# An antibody Fv against a Loktanella AsnC-family transcriptional regulator

The surface covered by this Fv, on an AsnC-family transcriptional regulator from Loktanella, was made up of two helical stretches, part of a strand and the nearby loops. It mixed acidic and basic side chains with exposed hydrophobic ones. All structures here were predicted, and every verdict on binding was computed from their interfaces rather than measured.

Target sequence: MTTCVFVQIRCTPGTTYDVADAIALREIHSELYSTSGDFDLLMKAYVPTDRDVGHFINESVAGIKGIERTLTTLTFKAF

Starting Fv: VH: EVQLVESGGGLIQPGGSLRLSCVVSGFNIDSFSLSWIRQAPGKGLEWVSVIVIGGGIYYADSVKGRFTISRDSSQNTLYLQMNSLRAEDTAVYYCARGSRIFDAWGQGTLVTVSS VL: DIQMTQSPSPLSASVGDRVTITCQASQDIDSNVNWYQQKPGKAPKLLIHDAKNRVAGVPSRFSGSGSGTDFTFTISSLQPEDIATYYCQQSSEYPITFGGGTKVEIK

Predicted structure:
């Protein structure tokens, strides 16, 4: 069983496509978009319910060069 | 550095059993999908099994019911329990990181099934 | 099951030649194809994922293209170290399947 989260990712200037490719290789996301504003990427992902969400996301992106910060939003209900 | 190291291969008679191990390092085994892929001598690659993030498990039809994939998170180890082995199971067995894109591979362990 | 038909096999070419390997899927798989290089006695190495995306560190002479059922892998100028067997692999559905391989040799 999994829970849906959205992760906003801020990338070092010039690295956004490299970060997106690294995420794709790790098979983390169900959806991944470039975005405007304070963050560069928006990722939709499913985290196993028996795992700490913050720890899981951090481990999943560990070692990817160019990630400056992430902001994870939990979801509770789809409409 | 991402590493995957297989072990447990050897010579076995038809009908026998072997357990393969794959010790991983450089990543958390629970945060990635992991697969077994095999290659018969002089032949191409054949996908065998996967354990996906969240615990979903899939097998190739040729091994379903005979092989069991599992993992031990505390040991960072992936396993393949192979029962009722047949001559056509003779291959080098690779563990690989991924479920659809295999971006890191071990060097393989040879399983030979022969009378 | 999705069959991946790979050609040519084998292939001989000279250093500096443009080498083209094709892979045909038995059904539409969008861009869900990956390409691997395998040198004798070694594990496969991922070169291209999702039809076109070169893995970091892979030389720019390697490229991929295609969508739907027809996919192409190209080495723009063959080097001696490129002697290997190349495999396509569909990632659209289980069971995951590979092409039969193309052994590339220097003539």

Numbering is sequential along each chain, with no antibody scheme applied. Binder residues carry VH or VL, and unprefixed residues belong to the target.

In the starting model, the backbone of VH Ser99, VH Arg100 and VH Ile101 in CDR-H3 hydrogen-bonded to Glu27. CDR-H1 reached Arg51 and Glu59, VH Ile53 lay against Pro48 and Phe56, and the framework residue VL His49 met Asp21 and Leu25.

## VH Gly54Glu + VH Arg100Thr + VL Arg54Gly

The predicted effect of these mutations was negative, so the starting Fv remained the current lead. VH Gly54 had grazed Pro48, VH Arg100 had bonded to Glu27 through its backbone, and VL Arg54 had had no stable partner. The candidate could not be placed reliably, leaving no new contacts to explain the loss.

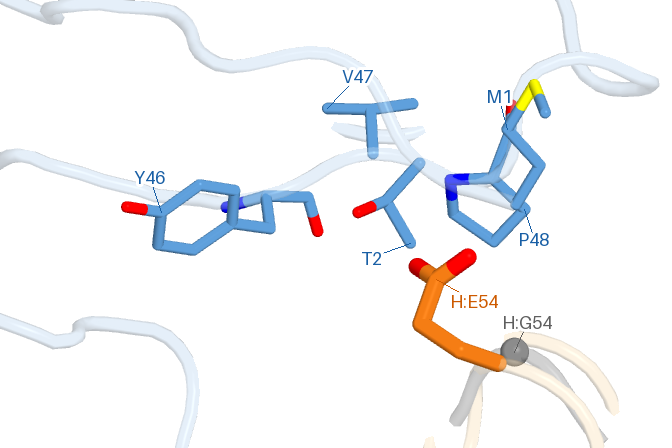
VH Gly54Glu overlaid on the earlier pose near Tyr46 and Pro48, with the old side chain gray, the new one orange and target residues blue. Dashes in these pictures mark polar contacts in a single prediction; a bond that most other predictions lack is treated as absent in the text.

## VH Asp30Gln + VH Ser31Glu + VL His49Leu

This combination also had a negative predicted effect and was dropped. Previously, the VH Asp30 backbone had hydrogen-bonded to Arg51, VH Ser31 to Glu59 and VL His49 to Asp21. No trustworthy pose emerged, but a glutamate beside Glu59 could be repelled, and a leucine side chain cannot hydrogen-bond to Asp21.

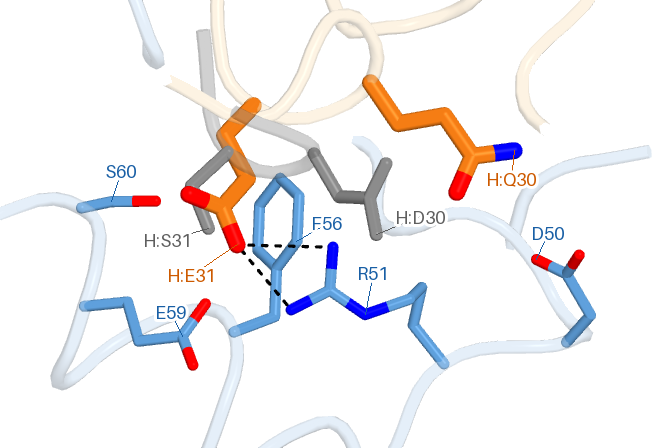
VH Ser31Glu and VH Asp30Gln beside Arg51, Phe56 and Glu59.

## VH Asn28Thr + VH Ile53Phe + VH Ser99Ala

Here the predicted effect was positive, and the candidate became the current lead. The pose shifted, and where VH Ile53 had touched Pro48 and Phe56, the larger ring spread over Ile28, Phe56, Glu59 and Ser60. VH Ala99 kept the backbone bond to Glu27 without the serine's side-chain bond, while Glu27 gained a salt bridge to VH Arg100 and packing from VH Ile101.

VH Thr28 let go of Glu59, and VH Asp30 of Arg51. Broader packing may have outweighed those losses, though no single mutation could be credited.

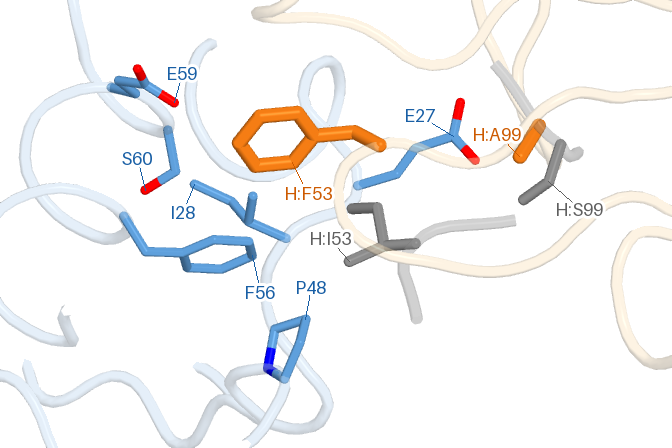
VH Ile53Phe and VH Ser99Ala with Glu27, Ile28, Pro48 and Phe56.

## VH Ile101Leu

On its own, VH Ile101Leu had a strongly negative predicted effect. The isoleucine had rested against Glu27 and bonded to it through the backbone, whereas the leucine candidate had no dependable pose. Since the residues are isomers, shape was the likely issue: branching at the beta carbon may have helped hold CDR-H3 around Glu27.

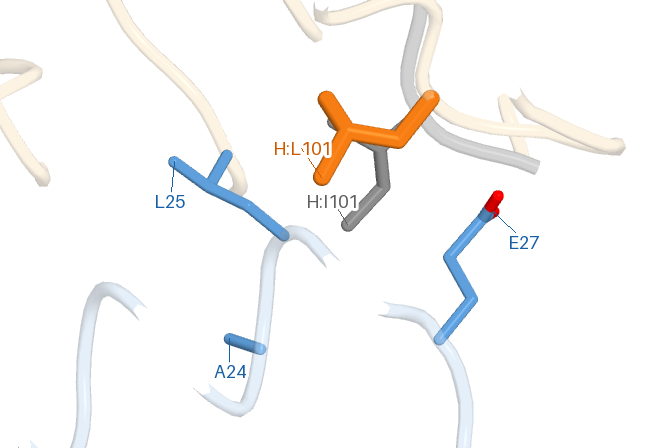
VH Ile101Leu next to Ala24, Leu25 and Glu27.

## VH Ser31Asn + VH Ser33Asn + VH Gly54Asp

These mutations gave a positive predicted effect and were all carried forward. VH Ser31 had only brushed Glu59, but the asparagine hydrogen-bonded to Arg51 and leaned on Phe56. VH Asn33 bonded to Glu27 from a previously idle position, suggesting that the longer amides reached partners serine could not. VH Asp54 stayed peripheral, near Pro48.

Around them, VH Thr28 bonded to Glu59, VH Asp30 recovered Arg51, and VH Phe53 exchanged Ser60 for Pro48. Glu27 lost its salt bridge to VH Arg100 and its packing with VH Ile101.

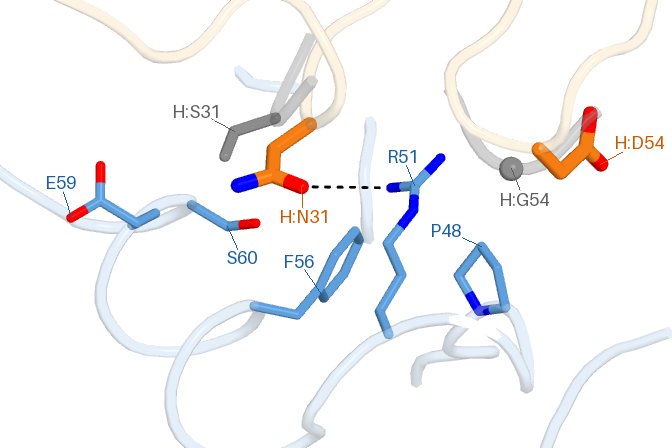
VH Ser31Asn and VH Gly54Asp near Pro48, Arg51 and Phe56, with the earlier binder overlaid on the new pose.

## VH Thr28Ile + VH Asp30Gln + VL Arg54Tyr

The predicted effect was roughly neutral, and the current lead stood. VH Ile28 replaced a hydrogen bond to Glu59 with packing. VH Gln30 preserved the bond to Arg51, which came from the backbone, and VL Tyr54 skimmed Asp21 as lightly as the arginine had.

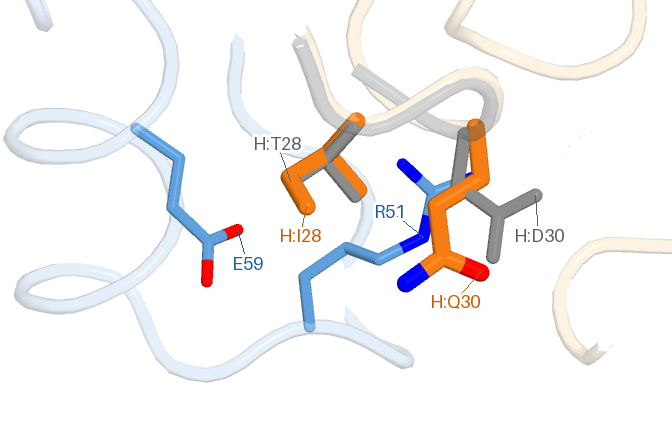
VH Asp30Gln and VH Thr28Ile alongside Arg51 and Glu59.

## VH Gly98Asp + VH Ile101Leu + VL Asn53Tyr

A strongly negative predicted effect ruled this candidate out. VH Ile101 had engaged Leu25 and Glu27, while VH Gly98 and VL Asn53 had made glancing contact with Glu27 and Asp21, respectively. The new complex could not be modelled with confidence. The leucine, already damaging alone, might have been enough, although a carboxylate near Glu27 could have added repulsion.

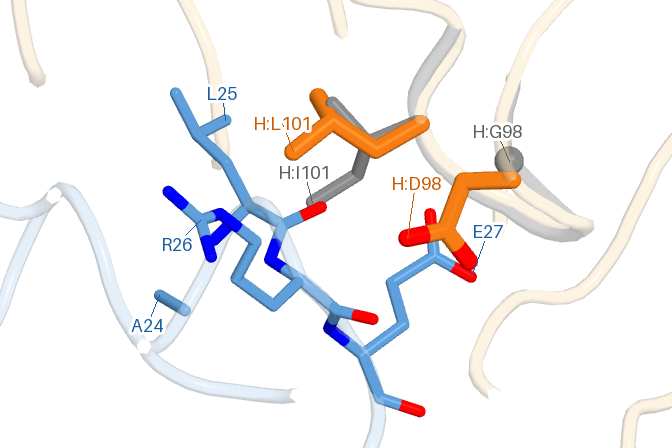
VH Ile101Leu and VH Gly98Asp superposed on the earlier pose by Leu25, Arg26 and Glu27.

## VH Thr28Arg + VL His49Lys

For this pair the predicted effect was negative. VH Arg28 formed a salt bridge with Glu59, and VL Lys49 with Asp21, each in place of a hydrogen bond. The lysine still touched Leu25 but no longer packed against Asp21. These attractive-looking contacts did not explain the result; perhaps ordering and desolvating long charged side chains cost more than the pairing returned.

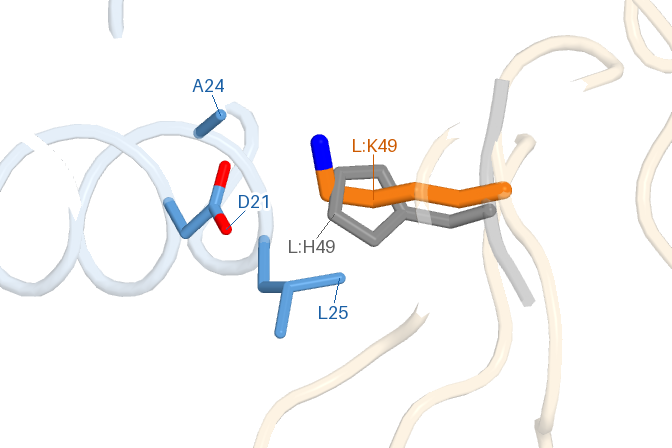
VL His49Lys with Asp21, Ala24 and Leu25.

## VH Phe53Met + VL His49Met

Together, the methionines had a strongly negative predicted effect. VH Met53 touched Ile28 and Phe56 but lacked the phenylalanine's Pro48 contact and backbone bond to Arg51. VL Met49 still lay against Asp21 and Leu25, without the histidine's hydrogen bond. Flexible chains seemed poor substitutes for one or both rings.

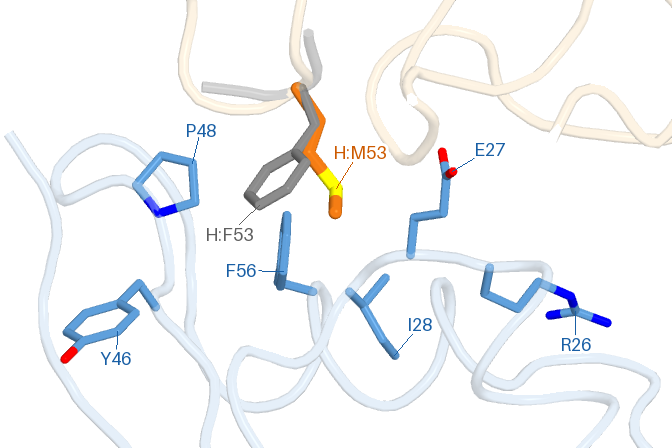
VH Phe53Met among Ile28, Tyr46, Pro48 and Phe56.

## VH Asp103Ser

The predicted effect of VH Asp103Ser was positive, making this the current lead. Both aspartate and serine sat against Leu25 from the base of CDR-H3, and VH Ile101 actually lost its Leu25 packing, so the contacts offered no clear explanation. Removing a charge beside a hydrophobic side chain may have lowered the cost of burial.

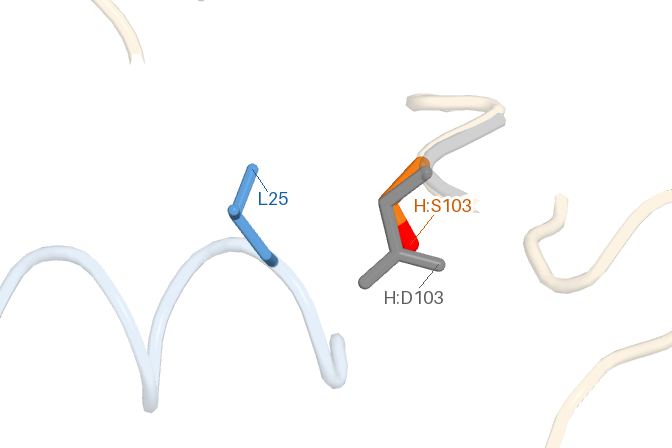
VH Asp103Ser beside Leu25.

## VH Phe32Asn + VH Phe53Ile

This pair was essentially neutral in its predicted effect and was not retained. VH Phe32 had covered Arg26 and Ser60, whereas the asparagine scarcely reached Arg26. VH Ile53 lost the backbone bond to Arg51 but kept Pro48 and Phe56. Neither aromatic ring therefore appeared indispensable in this background.

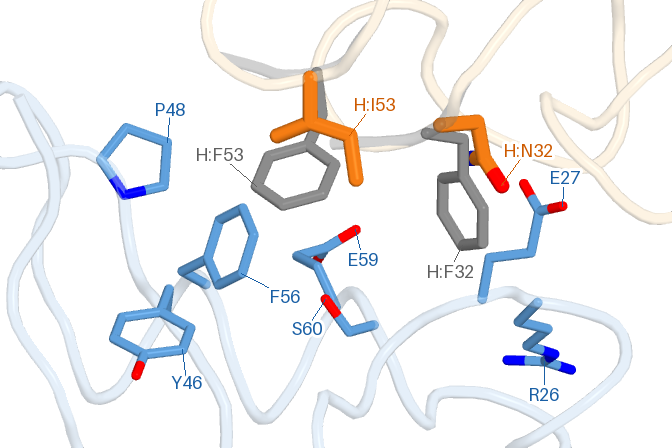
VH Phe53Ile and VH Phe32Asn near Arg26, Pro48, Phe56 and Ser60.

## VH Asn33Arg

VH Asn33Arg had little predicted effect, and the asparagine stayed. Its hydrogen bond to the Glu27 side chain gave way to an arginine that lay along Glu27 and bonded to its backbone, while VH Asp54 picked up Thr2. No salt bridge appeared, and the exchange was apparently an even one.

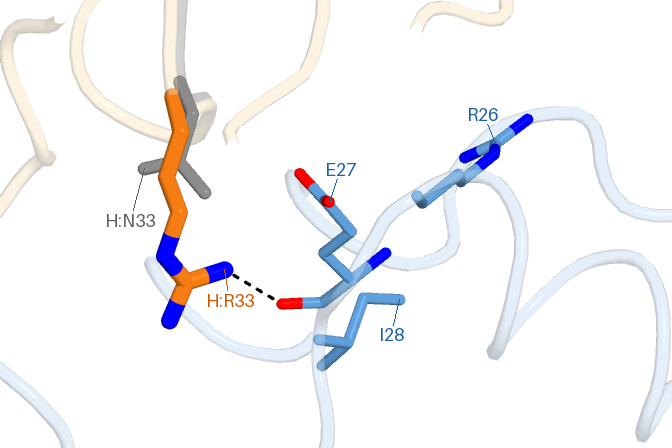
VH Asn33Arg with Arg26, Glu27 and Ile28.

## VH Asp30Ile + VL Asn53Lys

With a positive predicted effect, this candidate took over as the current lead. VH Ile30 kept the backbone bond to Arg51 and added packing against it, plausibly using the arginine's aliphatic stretch. VL Lys53, like the asparagine, hardly met Asp21, though longer-range attraction could have contributed.

Elsewhere, VH Phe53 regained Ile28, VH Ile101 packed against Glu27 again, VH Asn33 switched to the Glu27 backbone, and VH Ser103 left Leu25. The gain could not be assigned to either mutation alone.

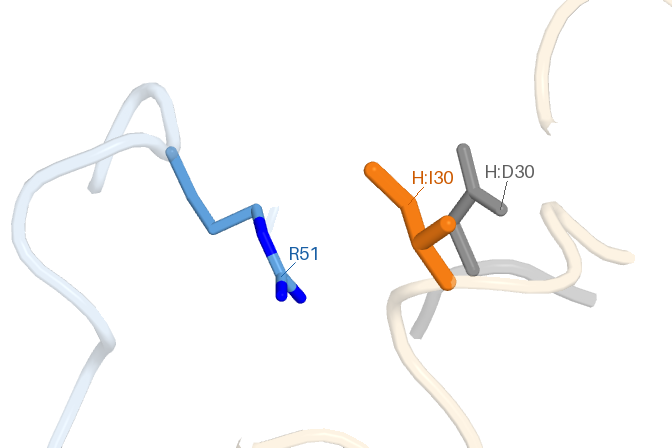
VH Asp30Ile next to Arg51.

## VH Thr28Arg + VH Ile30Leu + VH Gly98Asn

The predicted effect came out negative. VH Arg28 merely rested on Glu59, where threonine had hydrogen-bonded through side chain and backbone. VH Leu30 preserved the Arg51 contacts. VH Asn98, replacing a glycine that had grazed Glu27, pressed against that residue and bonded to the Leu25 backbone, while VH Ile101 lost its Glu27 packing. Either the arginine or a disturbed CDR-H3 could have been responsible.

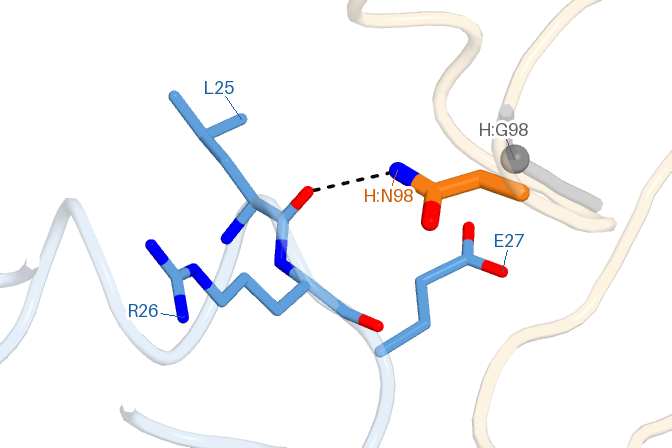
VH Gly98Asn alongside Leu25, Arg26 and Glu27.

## VH Phe32Ala + VH Phe53Leu + VH Ile101Val

These smaller side chains produced a negative predicted effect. VH Ala32 lost the ring's contacts with Arg26 and Glu59, and VH Leu53 gave up Ile28 while keeping Pro48, Arg51 and Phe56. VH Val101 retained the isoleucine's contacts, but VH Asn33 lost its bond to the Glu27 backbone. Cumulative thinning of the packing was a plausible cause.

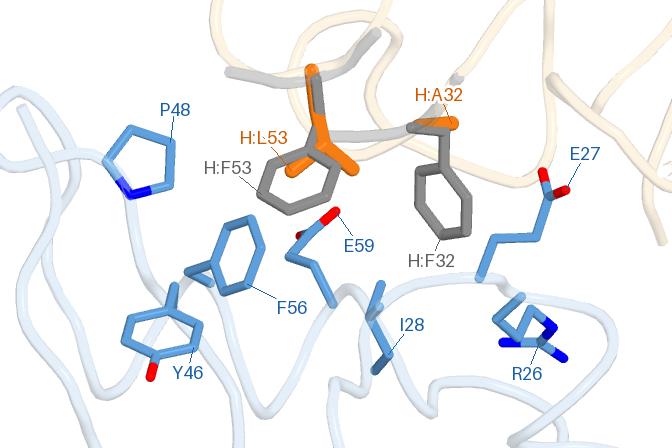
VH Phe53Leu and VH Phe32Ala among Arg26, Ile28, Pro48, Phe56 and Glu59.

## The resulting Fv and the target's preferences

The best design was the candidate that introduced VH Asp30Ile + VL Asn53Lys. It also carried VH Asn28Thr + VH Ser31Asn + VH Ser33Asn + VH Ile53Phe + VH Gly54Asp + VH Ser99Ala + VH Asp103Ser. Its interface was modelled with confidence, and its predicted binding was far better than that of the starting Fv.

Final Fv: VH: EVQLVESGGGLIQPGGSLRLSCVVSGFTIINFNLSWIRQAPGKGLEWVSVIVFDGGIYYADSVKGRFTISRDSSQNTLYLQMNSLRAEDTAVYYCARGARIFSAWGQGTLVTVSS VL: DIQMTQSPSPLSASVGDRVTITCQASQDIDSNVNWYQQKPGKAPKLLIHDAKKRVAGVPSRFSGSGSGTDFTFTISSLQPEDIATYYCQQSSEYPITFGGGTKVEIK

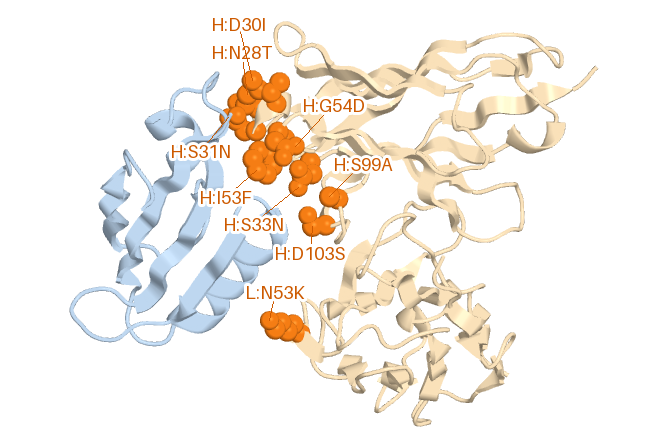
The whole final complex, with the target pale blue, the binder pale orange and side chains that differ from the start as orange spheres.

The predictions favored a CDR-H3 whose backbone at VH 99 to 101 held Glu27, with isoleucine at VH 101 and serine rather than aspartate at VH 103. They favored a hydrophobic residue at VH 53 spanning Pro48 and Phe56, with phenylalanine in the best design and isoleucine tolerated in one pairing. VL His49 suited Asp21 and Leu25 by combining a hydrogen bond with packing. In CDR-H1, the preferred set was VH Thr28 at Glu59, VH Ile30 and VH Asn31 at Arg51, and VH Asn33 at Glu27, although each arrived with other mutations.

The clearest thing to avoid was leucine at VH 101. Replacing VL His49, enlarging VH Gly98 or placing arginine at VH 28 always accompanied a negative predicted effect, though none was tested alone. Overall, the predictions favored close packing and well-placed hydrogen bonds, and extra salt bridges did not guarantee a gain.